Q: The target is a DUF1840 domain-containing protein from Pseudomonadota: MLITFRCKAYANITMFGDVGLQMLKLMGHSETVPGAILANDVPQALEQLKAAVEVEKRKAANAEPENDSDEDAEPAISVNHRALPLIELLSAAVKEKCDVMWEST
The starting nanobody, numbered sequentially along its chain, is: DVQLVESGGGLVQPGGSLRLSCAASGFTSSLYPMSWFRQAPGKEREFIGAINVRSGTLYYADSEKGRFTISRDNSKNTLYLQMNSLRPEDTAVYYCAADRYAGTVAAEYWAYWGQGTLVTVSS

The two are predicted to dock like this:
Amino acid sequence: MLITFRCKAYANITMFGDVGLQMLKLMGHSETVPGAILANDVPQALEQLKAAVEVEKRKAANAEPENDSDEDAEPAISVNHRALPLIELLSAAVKEKCDVMWEST
Amino acid sequence: DVQLVESGGGLVQPGGSLRLSCAASGFTSSLYPMSWFRQAPGKEREFIGAINVRSGTLYYADSEKGRFTISRDNSKNTLYLQMNSLRPEDTAVYYCAADRYAGTVAAEYWAYWGQGTLVTVSS
């Protein structure tokens, strides 16, 4: 399953299904597909996602030296990198006051 | 030093089949998401499908409707694309990609690419 996130202010972001569901959870939303977040609620979802990414990032930083690249710190780094496209979409939606919608594709 | 080398492209008649290979080196293929993309003349690169590193879960673009199958042989560090029931609109350069953090189908989020292999479907 693929999940496509869209709003009027940004290009569509299509994620692998498990990644998309994880993003919904980190945004504080139910893992329901399809779904929507109204424009007035998008700022809270964005801040929750950013906060969740920062928590995972701090866990990785406290757990490893810089050159321990073969550890499971990758899940924390992966969350940060995987969230960036959606953070950009949500940021654009906040700026332009747009609803955000998603569906399986 | 990460390298991806595609092979198996060529000329095939409509309705035919091809199996593409992507030989990976410089990383363990079971630790990286890997994918196939294609680019038809005058078009942007199009996602075909990917394999997730942990679960081995396969993701396919809907446009293929089950004609294409992705598999991976970790003992050979090789990704495969089995293409069946080929049509003239499948004519494209086919690319293998890999990225440690891949979670989207957008080509710009994939760090490593092969040179591509040309598939031509024509009578």

A: The structures and binding effects here are model predictions, and experiments might show otherwise.

Q: What does W110→I do in the binder's CDR3?

A: It is predicted to impair binding severely. W110 rests against target F16, and the smaller isoleucine may leave that ring poorly covered. The mutant cannot be placed reliably on the target.

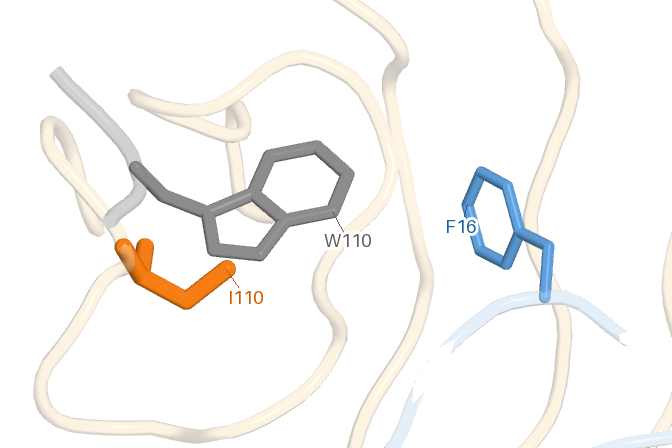
W110→I beside target F16, with the old side chain gray, the new one orange and target residues blue. Throughout, dashed lines are the polar contacts of just the one model drawn; a bond that most other predictions lack is treated as absent in the text.

Q: What about Y59→L in CDR2 with G103→I in CDR3?

A: This mutant is far less likely to bind, by the model, and has no dependable pose. Y59 touches target M1, L2 and F16 and hydrogen-bonds to D18, while G103 pairs backbones with F16. Either the lost hydroxyl or the bulk replacing glycine could be responsible.

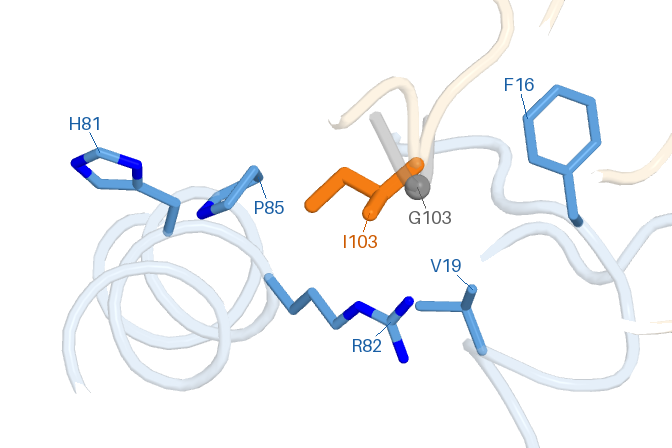
G103→I with target F16, V19, H81, R82 and P85.

Q: And R54→Y in CDR2?

A: Predicted binding is about the same, so the parent sequence stays. Arginine has no consistent partner here, and tyrosine reaches target E74 and P75 to no evident benefit.

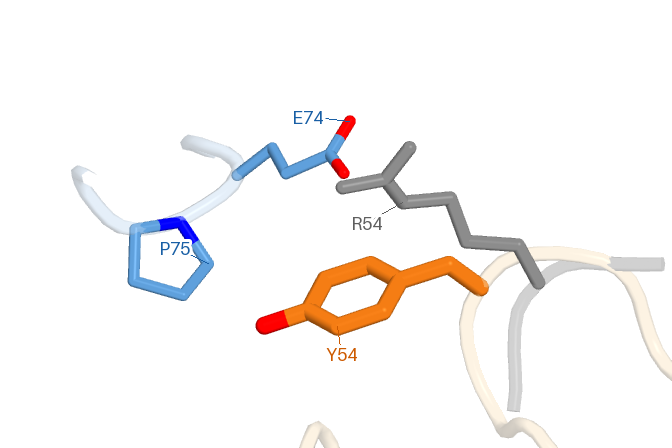
R54→Y with target E74 and P75.

Q: How does Y59→R fare?

A: It is predicted to diminish binding. Arginine could in principle pair with target D18, but no reliable pose emerges. The tyrosine ring probably suits nonpolar M1, L2 and F16 on the target better.

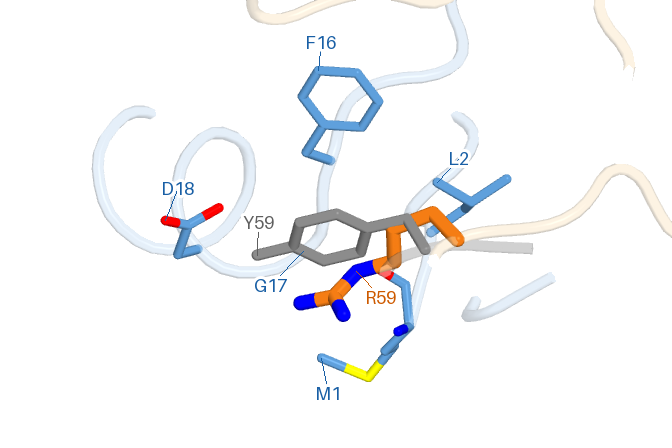
Y59→R with target M1, L2, F16 and D18.

Q: What happens with V105→Y in CDR3?

A: It is predicted to destabilize the complex greatly. Binder V105 fits against target L2 and T14 and shares a backbone hydrogen bond with T14. A large ring may disrupt that close pairing, though the mutant's placement is uncertain.

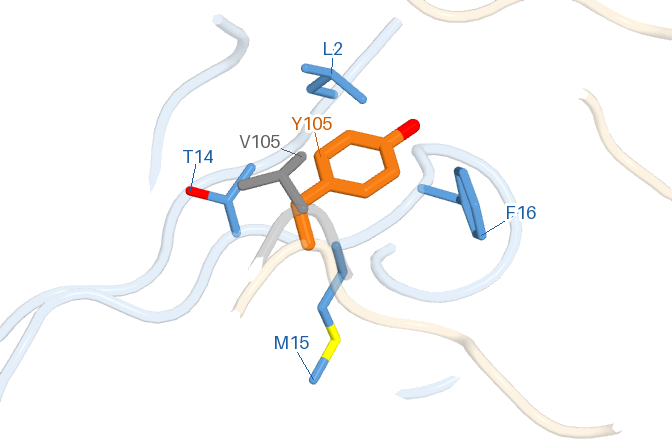
V105→Y with target L2, T14, M15 and F16.

Q: Suppose R54→Y comes with R100→K in CDR3?

A: Predicted binding hardly moves, and neither change is kept. Y54 only grazes target P75 and R82, while lysine gives up R100's salt bridge to target E74. That bridge appears dispensable.

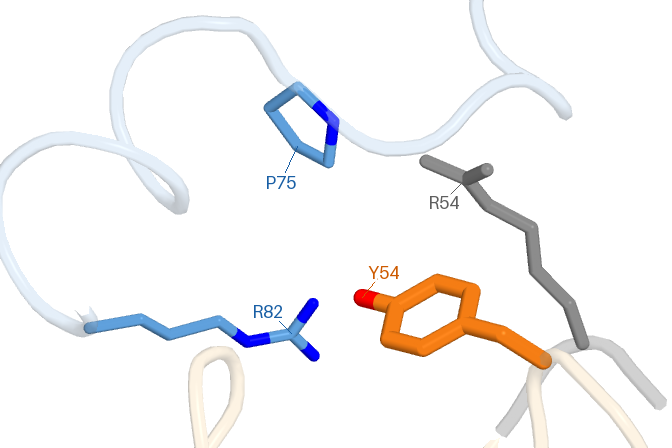
R54→Y with target P75 and R82.

Q: What of Y32→H in CDR1 with E108→R in CDR3?

A: The pair is predicted to improve binding and enters the parent sequence. Neither old residue engages the target steadily. Now H32 lies against target E74 and hydrogen-bonds to it, and R108 forms a salt bridge with target E88. Both complement acidic groups, so either could supply the gain.

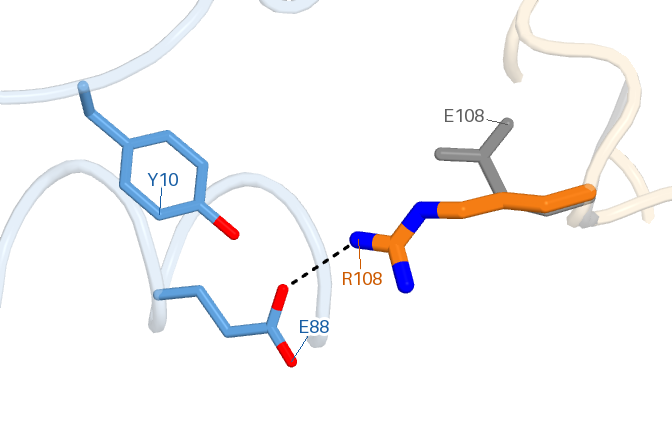
E108→R with target Y10 and E88.

Q: How does V105→Y behave in this background?

A: It is again predicted to impair binding severely. Valine's fit against target L2 and T14 gives way to an unresolved pose, suggesting there is still too little room for tyrosine.

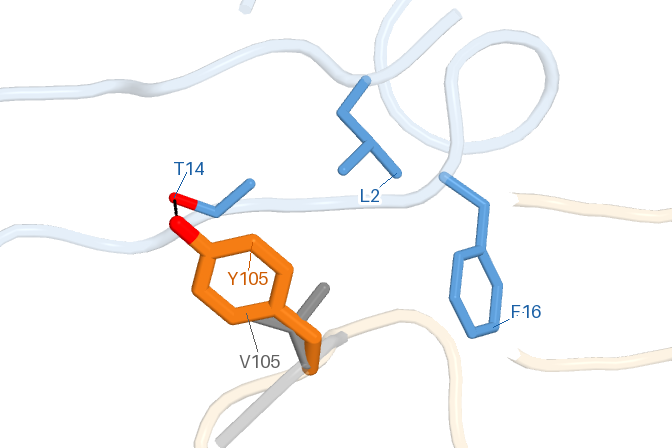
V105→Y with target L2, T14 and F16.

Q: And A50→V in CDR2 with Y109→F in CDR3?

A: The mutant is less likely to bind, by the model. Binder position 50 still meets target F16, position 109 still meets target P85, and Y59 adds contact with target M1. These contacts do not explain the decline.

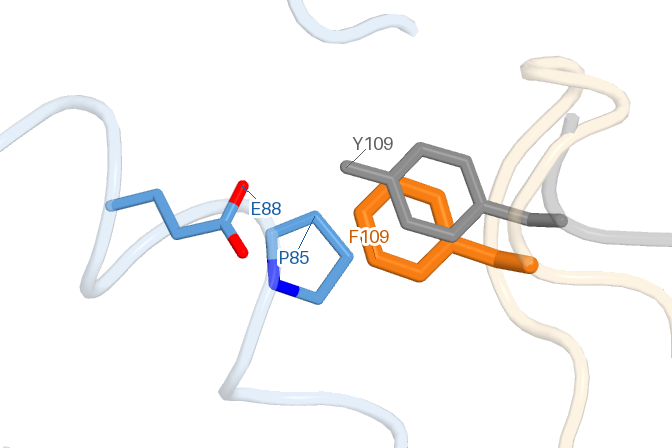
Y109→F with target P85 and E88.

Q: What does W110→L do?

A: It is predicted to destabilize the complex. Leucine loses tryptophan's hold on target F16, presumably for lack of reach. Binder P33 and V105 now meet that ring, but F47 leaves it, and Y59 loses its hydrogen bond to target D18.

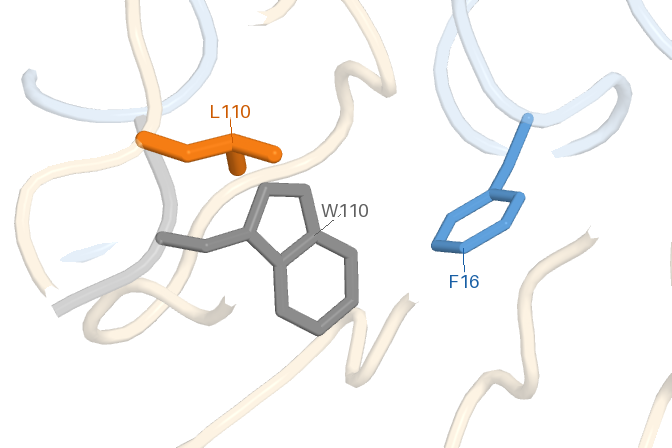
W110→L with target F16.

Q: How about P33→M in CDR1?

A: It is predicted to boost binding and is carried forward. Proline only skims target F16, whereas the longer, flexible methionine settles against it. Better burial of the ring seems to outweigh the loss of R108's salt bridge to target E88.

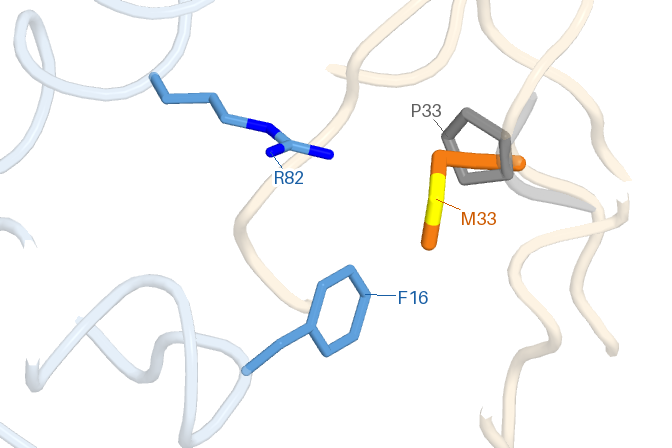
P33→M with target F16 and R82.

Q: What follows from D99→T and R108→Y in CDR3?

A: They are predicted to diminish binding sharply. D99 just brushes target H81, as R108 does target Y10 and I13, and neither replacement makes a lasting contact. Such small losses leave the size of the drop unexplained.

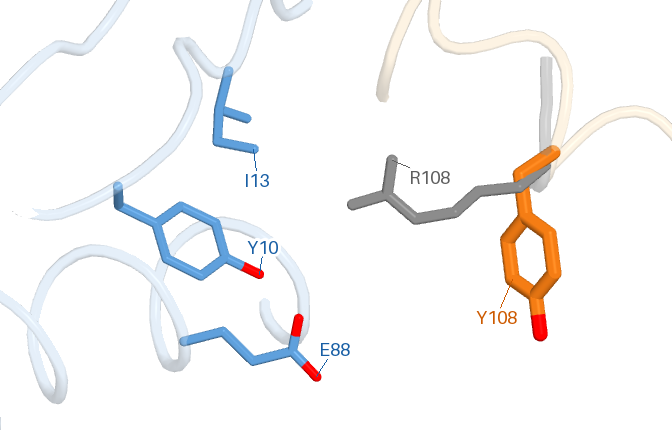
R108→Y with target Y10, I13 and E88.

Q: And V105→T with Y109→D?

A: This pair is predicted to stabilize the complex and joins the parent sequence. Threonine, shaped much like valine, keeps the contacts with target L2 and T14, including the backbone bond. D109 gives up tyrosine's hydrogen bond to target E88 and most of its contact with P85, while binder H32 gains packing against target E74. Neither change can be credited separately.

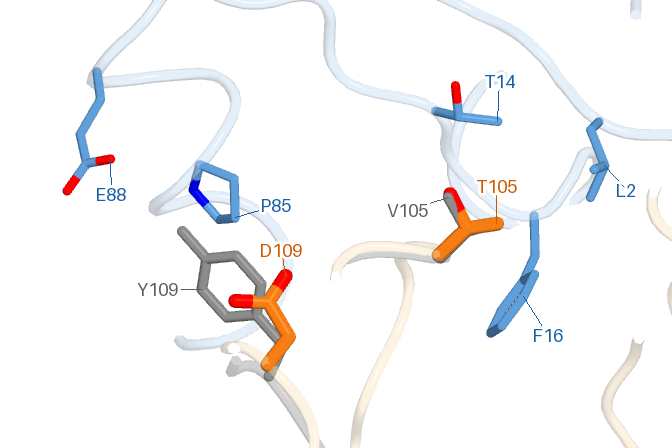
V105→T and Y109→D with target L2, T14, P85 and E88.

Q: What about Y101→Q and A102→D in CDR3?

A: The mutant is much less likely to bind, by the model. Y101 lies along target S78 and H81 and hydrogen-bonds to H81 and R82. Glutamine still reaches S78 and H81, and D102 gains a salt bridge to R82, which alanine hardly touches. However, binder G103 loses its backbone bond to target F16, so the loop may sit less well.

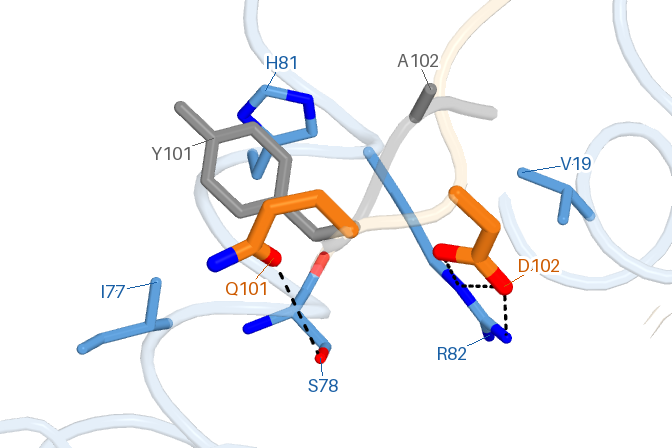
Y101→Q and A102→D with target S78, H81 and R82.

Q: How do H32→Y and Y59→S fare together?

A: They are predicted to impair binding. Y32 trades histidine's bond to target E74 for contact with R82. S59 still touches target F16 but no longer bonds to D18. Losing either acidic partner could matter.

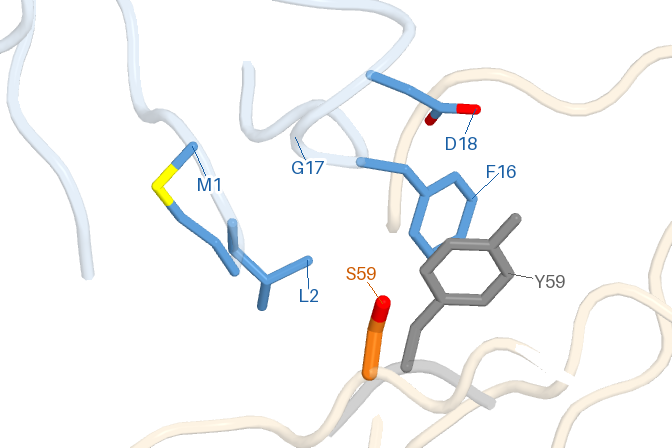
Y59→S with target M1, L2, F16 and D18.

Q: What happens with G103→M and R108→K?

A: They are predicted to destabilize the complex greatly. Methionine keeps the backbone bond to target F16 and adds contacts with V19, H81 and R82, but binder Y101 loses its grip on target S78 and R82, which suggests crowding. Lysine also drops R108's faint contacts with target Y10 and E88.

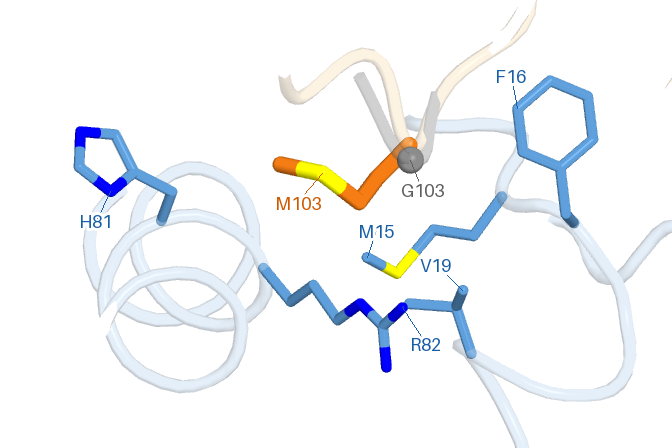
G103→M with target F16, V19, H81 and R82.

Q: And H32→S with W110→F?

A: Predicted binding is essentially unchanged, and the parent sequence stays. Serine loses the bond to target E74, and phenylalanine only grazes target F16. New contacts may compensate, as binder Y59, Y101 and T104 reach target L2, I77 and I13, respectively.

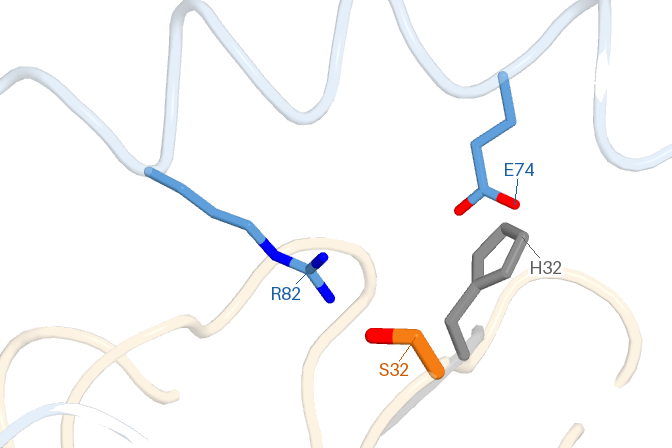
H32→S with target E74 and R82.

Q: What do G103→E and R108→N do?

A: They are predicted to diminish binding sharply. Glutamate keeps the backbone bond, meets target V19 and H81 and forms a salt bridge with R82, while N108 has no stable partner. Binder Y101 again loses its contacts with target S78 and R82, so a side chain at 103 may displace it even when the charge is complementary.

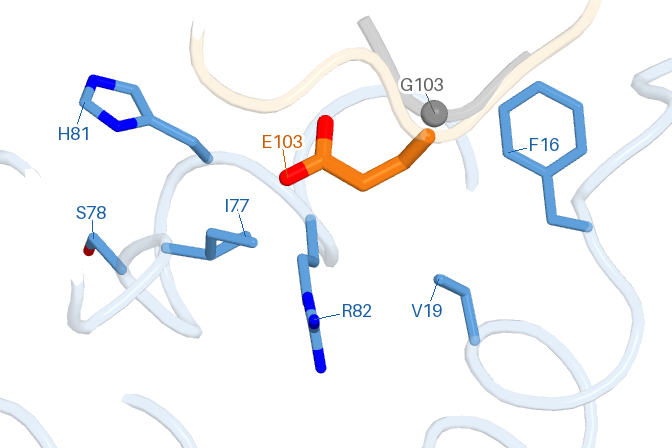
G103→E with target F16, V19, S78, H81 and R82.

Q: Which design comes out best overall?

A: The one carrying Y32→H, P33→M, V105→T, E108→R and Y109→D, which is far more likely to bind than the starting nanobody, by the model. Its sequence is: DVQLVESGGGLVQPGGSLRLSCAASGFTSSLHMMSWFRQAPGKEREFIGAINVRSGTLYYADSEKGRFTISRDNSKNTLYLQMNSLRPEDTAVYYCAADRYAGTTAARDWAYWGQGTLVTVSS

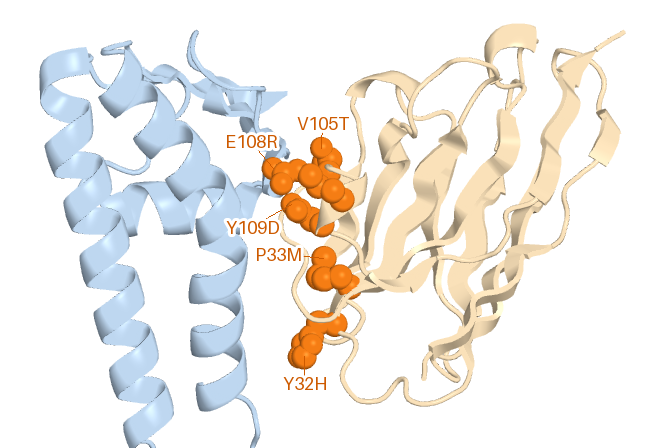
The final complex, with the target pale blue, the binder pale orange and side chains that differ from the start as orange spheres.

Q: What does this target want from a binder?

A: The predictions favor a nonpolar enclosure around target F16, built from binder M33, F47, A50, Y59 and W110. Methionine at 33 is the one gain traced to a single change. Position 110 seems to need an aromatic ring, and tyrosine at 59 offers both a ring and a hydrogen bond to target D18.

In CDR3, they favor backbone pairing with target F16 and T14, through glycine at 103 and a compact, branched valine or threonine at 105, with Y101 lying along target S78 and H81. Histidine at 32 offers a hydrogen bond to target E74, though it appears replaceable.

They argue against isoleucine or leucine at 110, arginine at 59 and tyrosine at 105. Every mutant replacing G103 also fares badly, although each carries a second change. New salt bridges to target R82 do not rescue predicted binding when the CDR3 loop loses its existing backbone hydrogen bonds.